# Side-chain recognition between a minibinder and a thioredoxin-like protein

The target was a thioredoxin-like protein from Bilateria.

Target sequence: MSLFLPKLSSKKDIDEAIKSVAEKVLVLRFGRDEDSVCLQIDEILSKTAHDLSNMASIYLVDVDSAPVYSRYFDISFIPSTVFFFNGQHMKVDYGSPDHTKFVGSFKSKQDFMDLIEVIYRGAMRGKLIVQSPIDPRNIPKYDLLYHDI

Starting binder sequence: SNDALIEYFAQAIAVELAYFAEVQRKIEEVTDGKERERLIKYAKERERVIIHHKRKYKELLENN

Folding the sequences together gives this model.
Amino acid sequence: MSLFLPKLSSKKDIDEAIKSVAEKVLVLRFGRDEDSVCLQIDEILSKTAHDLSNMASIYLVDVDSAPVYSRYFDISFIPSTVFFFNGQHMKVDYGSPDHTKFVGSFKSKQDFMDLIEVIYRGAMRGKLIVQSPIDPRNIPKYDLLYHDI
Amino acid sequence: SNDALIEYFAQAIAVELAYFAEVQRKIEEVTDGKERERLIKYAKERERVIIHHKRKYKELLENN
Repeated sequence: MSLFLPKLSSKKDIDEAIKSVAEKVLVLRFGRDEDSVCLQIDEILSKTAHDLSNMASIYLVDVDSAPVYSRYFDISFIPSTVFFFNGQHMKVDYGSPDHTKFVGSFKSKQDFMDLIEVIYRGAMRGKLIVQSPIDPRNIPKYDLLYHDI
Repeated sequence: SNDALIEYFAQAIAVELAYFAEVQRKIEEVTDGKERERLIKYAKERERVIIHHKRKYKELLENN
């Protein structure tokens, strides 16, 4: 099922999703719908959303609509994908410096599905950080740039 | 209100401090020079992350 993914269009909408999505991984893709790499990840997200619906809720966020989140997660590149569980930000160690977000697109649907399962299982056990199951060679490389507040 | 972000950064700092402490412990134990250099680089990255998380946390508290 490759249906339209729902969107969050403001800081308030994001805050409400973080508070209200319970017992699932909240997946927030920050980006722009017309961006070529966003199109790549959005295809994977759309194609997996139904199969993952018991473990995850997936939303698209226009990066320009929630600048507070862009600043606090240091979003310099799109797409950037951030994960929450029961109101708590979930960090992931990809083998790179940045635990706060996944930048770029996944190489495959299976990589995304494996990641969600690891986050879900770790979060259900009370973990705030998990180890990525994705081969580090398939993790996009980027410079982590810090935004001023 | 920025109460949610304040909580997230407090948790993020705690997680990264625990990670930094673990990396420092591994540096003390490792005997392979290449692995030691990798761990030292990783520790510096964690330290930079902690510094930036603390700056954002302080700013959120001052503006809340």

Binding was never measured; every structure and outcome described here was computed.

## Helix 1 at target Lys91 and Phe84

The binder bearing serine in place of Glu16 was predicted to fall far short of its parent, the starting design. From helix 1, the glutamate had formed a salt bridge with target Lys91 and a hydrogen bond to target His99. The candidate could not be placed reliably, but a short, neutral serine would presumably lack both the reach and the charge for these partners.

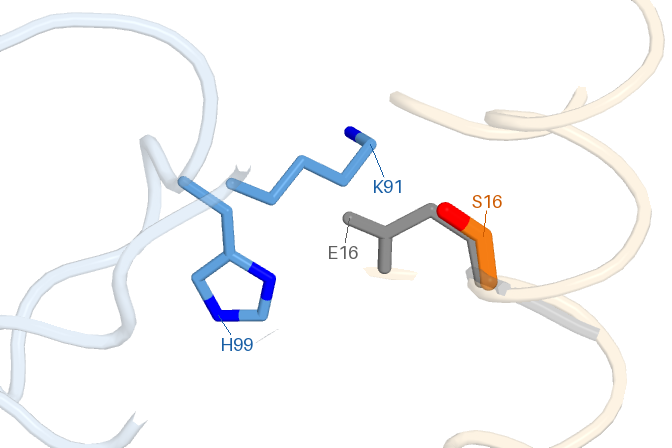
Serine in place of Glu16, laid onto the parent's pose near target Lys91 and His99, with the old side chain gray, the new one orange and target residues blue. These views use one predicted model apiece and draw its polar contacts as dashes; only those that persist from model to model count as bonds in the text.

Upon substitution of phenylalanine for Tyr8, the complex was predicted to form far less readily. This helix 1 tyrosine had rested against target Ile18, Phe84 and Gly87 and hydrogen-bonded to the Gly87 backbone. Phenylalanine keeps the ring without the hydroxyl, suggesting that a ring here depended on its polar anchor, although the candidate's binding mode was uncertain.

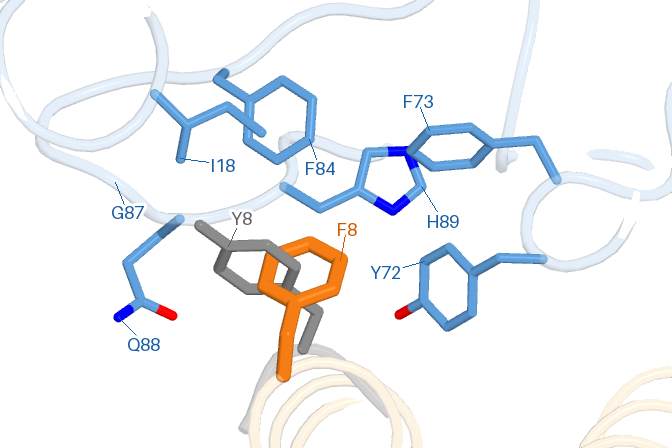
Phenylalanine in place of Tyr8, with target residues including Ile18, Phe84 and Gly87.

## The target loops around Pro97, His99 and Tyr146

Owing to arginine in place of His52, in helix 2, the modelled complex weakened. Arginine retained the histidine's packing against target Tyr146 and added a salt bridge to target Asp74, so the contacts did not explain the decline.

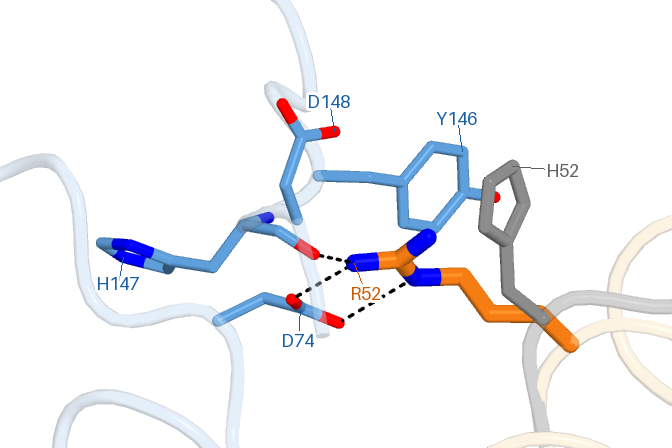
Arginine in place of His52, with target Asp74, Tyr146, His147 and Asp148.

In the candidate with glycine in place of Glu45, the binder's predicted hold on the target was weaker. The glutamate had lain against target Pro97, and no dependable pose emerged without it. Glycine offers no side chain for that contact and may also have loosened helix 2.

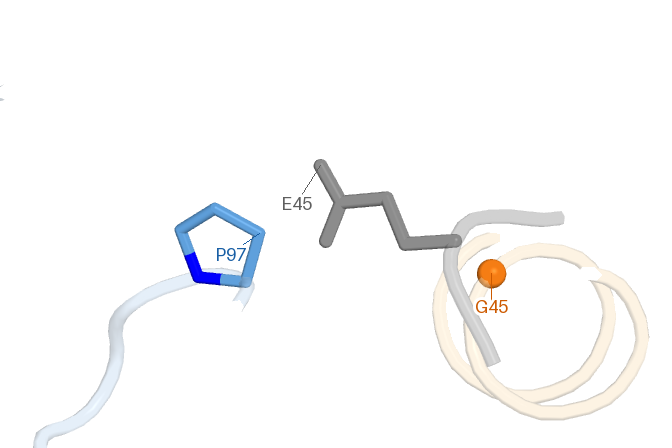
Glycine in place of Glu45, with target Pro97.

The binder bearing tyrosine in place of Glu16 underperformed the parent by a wide margin in the prediction, and its position on the target was unresolved. Since a small and a large neutral residue had both fared badly, the charge facing target Lys91 probably mattered in this parent.

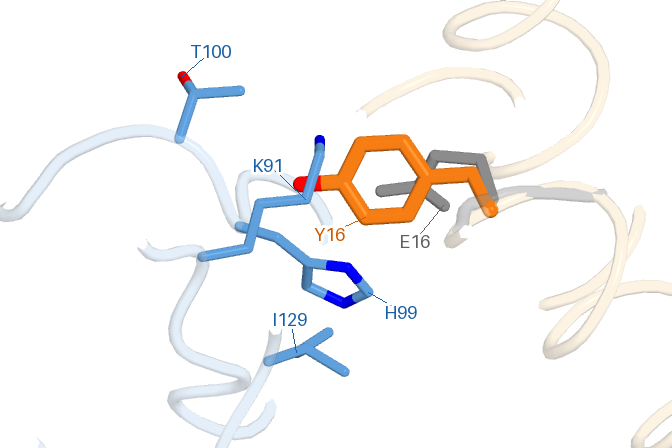
Tyrosine in place of Glu16, laid onto the parent's pose near target Lys91, His99, Thr100 and Ile129.

Upon introduction of tryptophan in place of Ser1, leucine in place of Arg46 and isoleucine in place of His52, the complex was expected to form less readily. In the parent, Ser1 had made a backbone hydrogen bond to target Lys11, and His52 had met target Tyr146. Arg46, in helix 2, had hydrogen-bonded to the target's Pro97 backbone and to His99, against which it also packed. The new arrangement was uncertain, and no single substitution could be blamed.

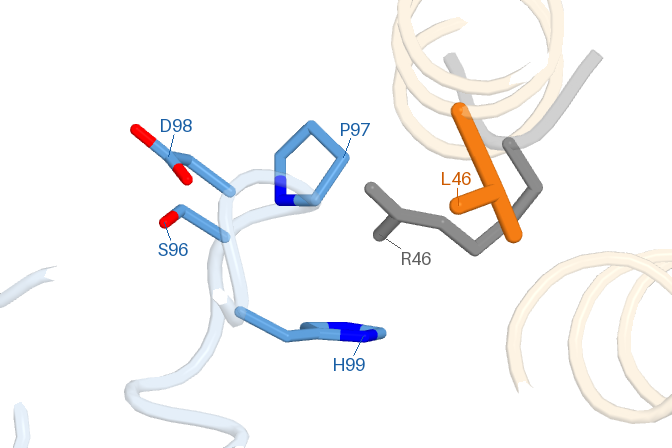
Leucine in place of Arg46, with target Ser96, Pro97, Asp98 and His99.

## The face of helix 1 and position 52 of helix 2

Owing to leucine in place of Tyr8, the computed complex weakened. Leucine kept the contact with target Phe84 and reached target Tyr72, but gave up target Ile18 and Gly87. Elsewhere, binder Leu5 and Phe9 gained contacts with target Val68 and Ile149, respectively. However, binder Lys56 and Leu60 stopped packing against target Tyr72, binder Glu16 lost its bond to target His99, and binder Glu59 approached the like charge of target Asp148. These costs may have outweighed the gains.

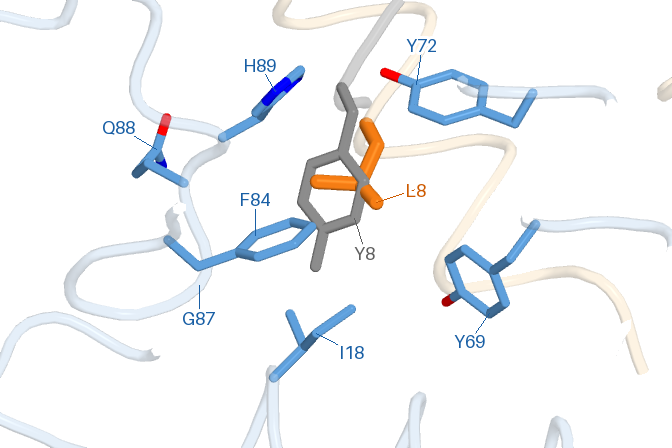
Leucine in place of Tyr8, with target residues including Ile18, Tyr72, Phe84 and Gly87.

In the candidate with threonine in place of Gln11, the binder's modelled hold was weaker. Both residues only grazed target Gln88 and Leu128, so the contacts offered no explanation. Threonine's lower preference for helices may have contributed.

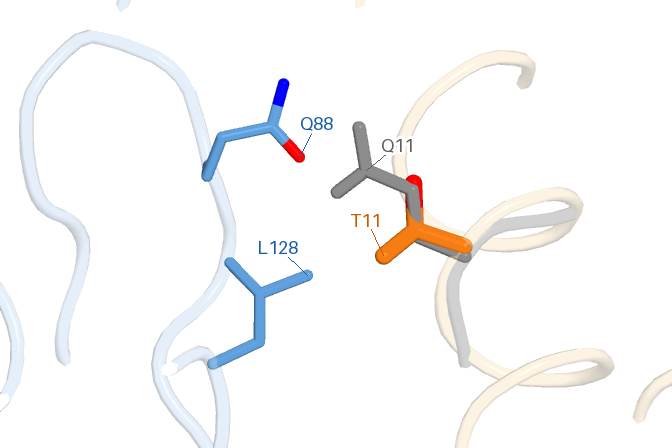
Threonine in place of Gln11, with target Gln88 and Leu128.

The binder bearing phenylalanine in place of His52 was predicted to do much worse than the parent. No trustworthy pose showed what became of the contact with target Tyr146. A larger, wholly nonpolar ring may have been a poor fit so near target Asp74.

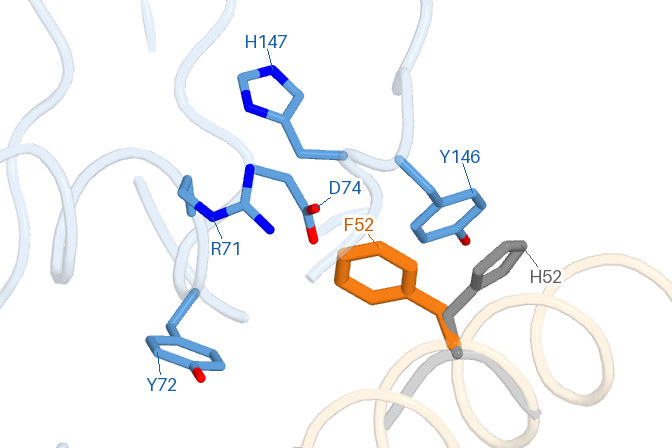
Phenylalanine in place of His52, laid onto the parent's pose near target residues including Asp74 and Tyr146.

Upon substitution of glycine for Tyr8, the complex was predicted to form much less readily, with no well-defined geometry. Removing the side chain presumably left target Ile18 and Phe84 uncovered and made helix 1 more flexible.

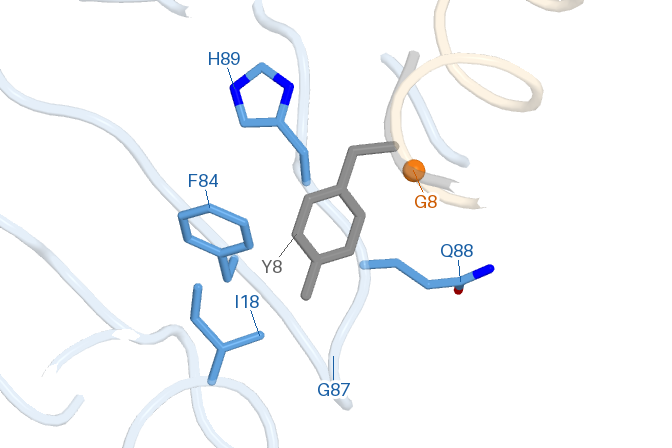
Glycine in place of Tyr8, laid onto the parent's pose near target residues including Ile18, Phe84 and Gly87.

Owing to threonine in place of Tyr19, the modelled complex weakened greatly. From helix 1, the tyrosine had hydrogen-bonded to target Asp93 and Gln131 while lying against target His99 and Ile129. The candidate's placement was doubtful, but threonine was probably too short to serve both roles, despite its hydroxyl.

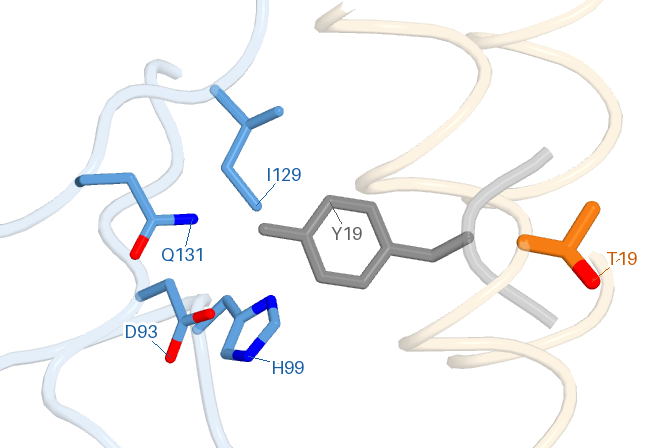
Threonine in place of Tyr19, with target Asp93, His99, Ile129 and Gln131.

In the candidate with serine in place of Tyr8, the expected hold on the target was weaker, and the binding mode was unclear. A small polar side chain seemed ill suited to replace the packing against target Ile18 and Phe84.

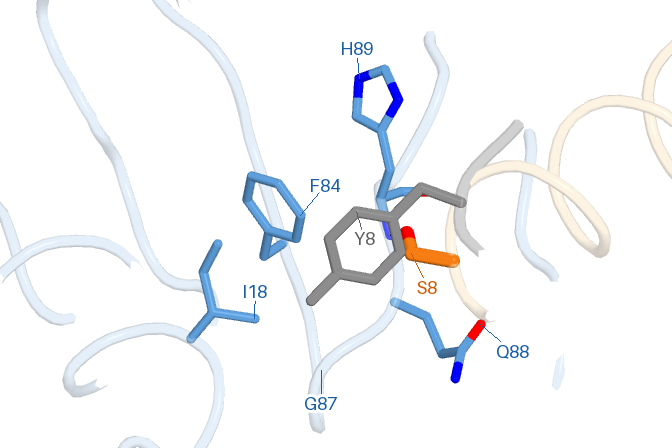
Serine in place of Tyr8, with target residues including Ile18, Phe84 and Gly87.

The binder bearing valine in place of His52 was predicted to perform much like the parent, and the substitution was not kept. Valine leaned against target Tyr146 as histidine had. A compact residue apparently sufficed where the larger arginine and phenylalanine had been unfavorable.

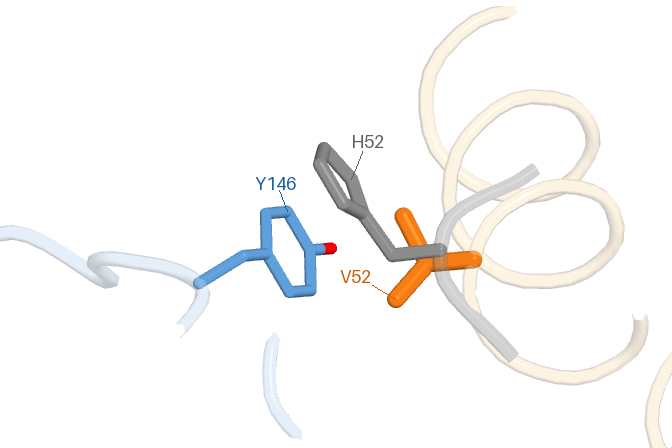
Valine in place of His52, with target Tyr146.

Upon substitution of tryptophan for Tyr8, the complex was computed to form far less readily and had no reliable pose. The bulky indole may have fitted poorly beside target Ile18 and Phe84, and was unlikely to reproduce the bond to target Gly87. The starting design remained the parent.

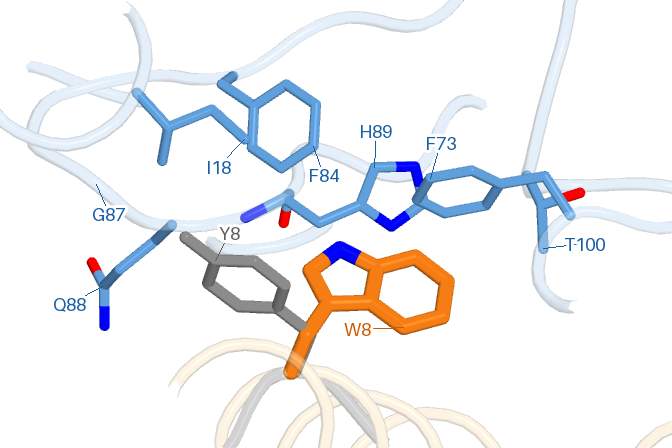
Tryptophan in place of Tyr8, laid onto the parent's pose near target residues including Ile18, Phe73, Phe84 and Gly87.

## Both helices and the amino terminus

Owing to leucine in place of Ala4, valine in place of Arg46 and tryptophan in place of Arg55, the predicted complex strengthened greatly, and this candidate became the parent. Neither Ala4 nor Arg55 had engaged the target steadily. Now Leu4, in helix 1, lay against target Asp15 and Ile18, and Trp55, in helix 2, met target Ile149. Val46 exchanged the arginine's hydrogen bonds and His99 contact for packing against target Pro97.

Binder Tyr19 also gained packing against target Asp93, and binder Tyr42 traded its bond to Asp93 for packing and a backbone hydrogen bond at target Ser96. Hydrogen bonds from binder Glu16 to target His99 and from binder His53 to target Lys91 disappeared. Added nonpolar contact plausibly outweighed these losses, but no substitution could be credited alone.

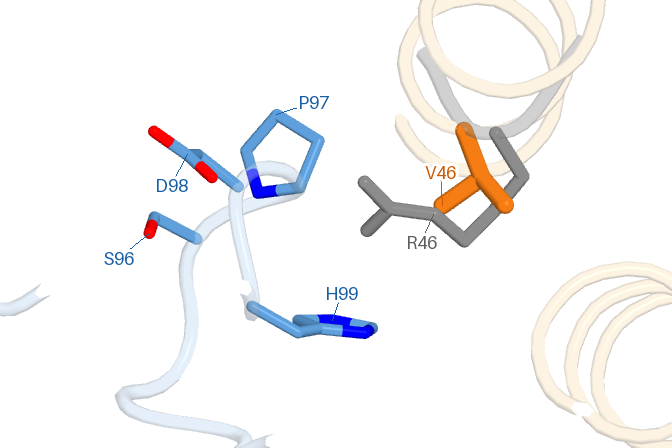
Valine in place of Arg46, with target Ser96, Pro97, Asp98 and His99.

In the candidate with isoleucine in place of Tyr8, the binder's predicted hold was stronger, and the substitution was carried forward. In the new parent, Tyr8 had rested against target His89, whereas isoleucine engaged the nonpolar target residues Ile18 and Phe84. Hydrophobicity alone could not explain the gain, given the results with leucine, phenylalanine and tryptophan. Those had been tried in the starting design, so isoleucine's shape, the changed surroundings or both may have mattered.

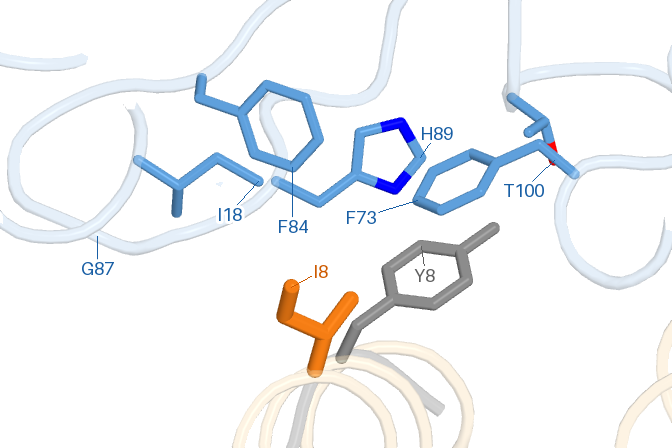
Isoleucine in place of Tyr8, with target residues including Ile18, Phe84 and His89.

The binder bearing isoleucine in place of Ala12 was predicted to outperform the parent, and succeeded it. Alanine had only brushed target Lys91, while isoleucine reached from helix 1 to target Phe73, His89 and Thr100, apparently filling unused space. Binder Phe9 also met target Phe73, and binder Gln11 gained hydrogen bonds to the target's His89 backbone and Lys91. Binder Leu5 lost contact with target Val68, and binder Glu16 lost its packing and salt bridge with Lys91, so that ion pair seemed dispensable in this setting.

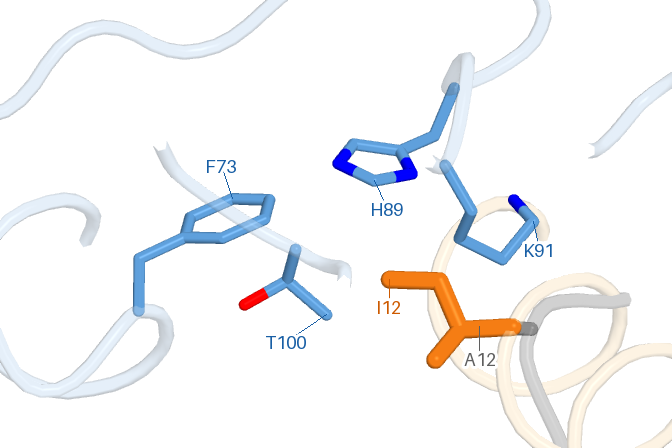
Isoleucine in place of Ala12, with target Phe73, His89, Lys91 and Thr100.

Upon substitution of tryptophan for Tyr42, in helix 2, the complex was predicted to form about as readily as before. Both rings lay against target Ser96 and Pro97. Tryptophan added target Gly95 but lacked the tyrosine's hydrogen bonds to the Ser96 backbone and target His99. Broader packing perhaps offset the lost bonds, and tyrosine was retained.

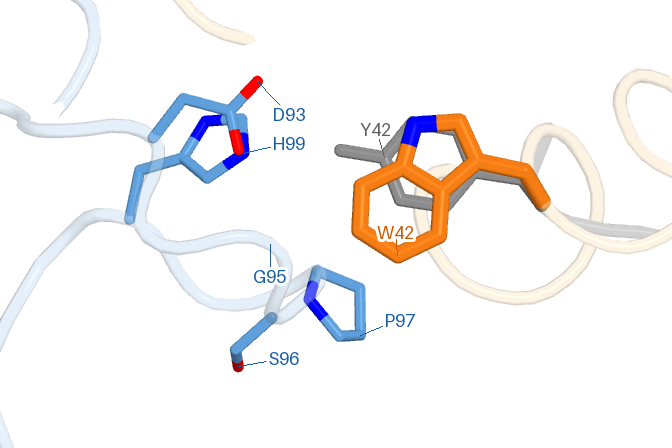
Tryptophan in place of Tyr42, with target Asp93, Gly95, Ser96, Pro97 and His99.

With aspartate in place of Ser1, the modelled complex stayed about as stable as before, and the parent was kept. Either residue at this terminal loop position made a backbone hydrogen bond to target Lys11, which probably explained why the side chain mattered little.

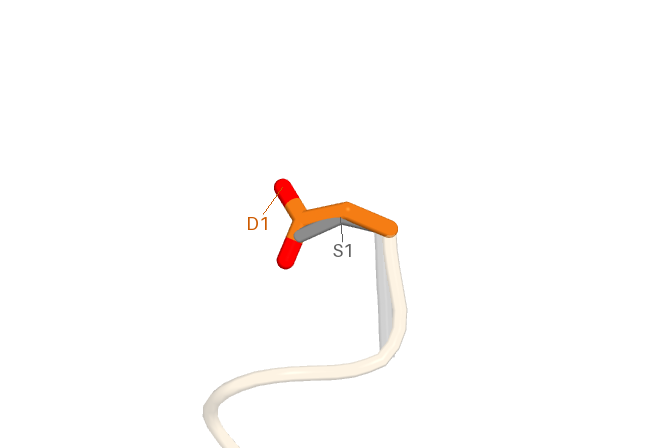
Aspartate in place of Ser1, with no target residue near enough to be drawn.

## The interface as a whole

The best design carried leucine in place of Ala4, isoleucine in place of both Tyr8 and Ala12, valine in place of Arg46 and tryptophan in place of Arg55. It was predicted to far outperform the starting design, and its interface was modelled with confidence.

Final binder sequence: SNDLLIEIFAQIIAVELAYFAEVQRKIEEVTDGKERERLIKYAKEVERVIIHHKWKYKELLENN

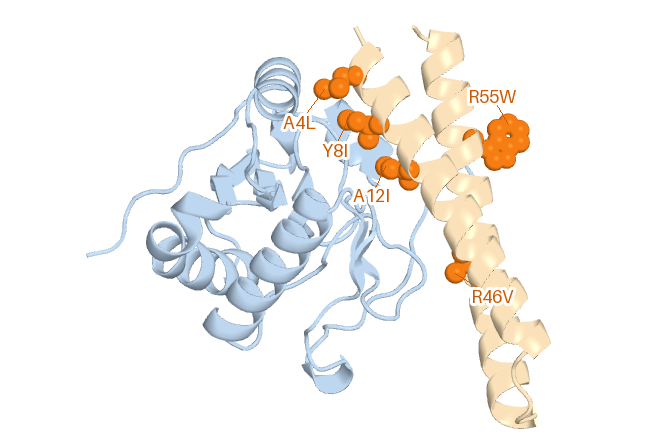
The whole final complex, with the target pale blue, the binder pale orange and the side chains that differ from the start shown as orange spheres.

On helix 1, the predictions favored a nonpolar face made of Leu4, Leu5, Ile8, Phe9 and Ile12, covering target Ile18, Tyr69, Tyr72, Phe73 and Phe84. The isoleucines were each supported by a single substitution, whereas Leu4, Val46 and Trp55 were supported only as a group, and Trp55 had no steady contact in the final model. Farther along, the favored design set Gln11 and Val15 against target Lys91 and Leu128, while Tyr19 supplied both a ring for target His99 and Ile129 and a hydrogen bond to target Asp93.

On helix 2, the predictions favored an aromatic residue at position 42, with Glu45, Val46 and Val49 gathered around target Pro97, and histidine or valine at position 52 beside target Tyr146. Binder Lys56 and Glu59 complemented the charges of target Asp74 and Arg71, and joined binder Leu60 against target Tyr72.

In the starting binder, the predictions disfavored glycine at positions 8 and 45, threonine at 11 and 19, and arginine or phenylalanine at 52. They also went against phenylalanine, tryptophan, leucine or serine at 8, and against serine or tyrosine in place of Glu16, although that glutamate's salt bridge was absent from the final complex.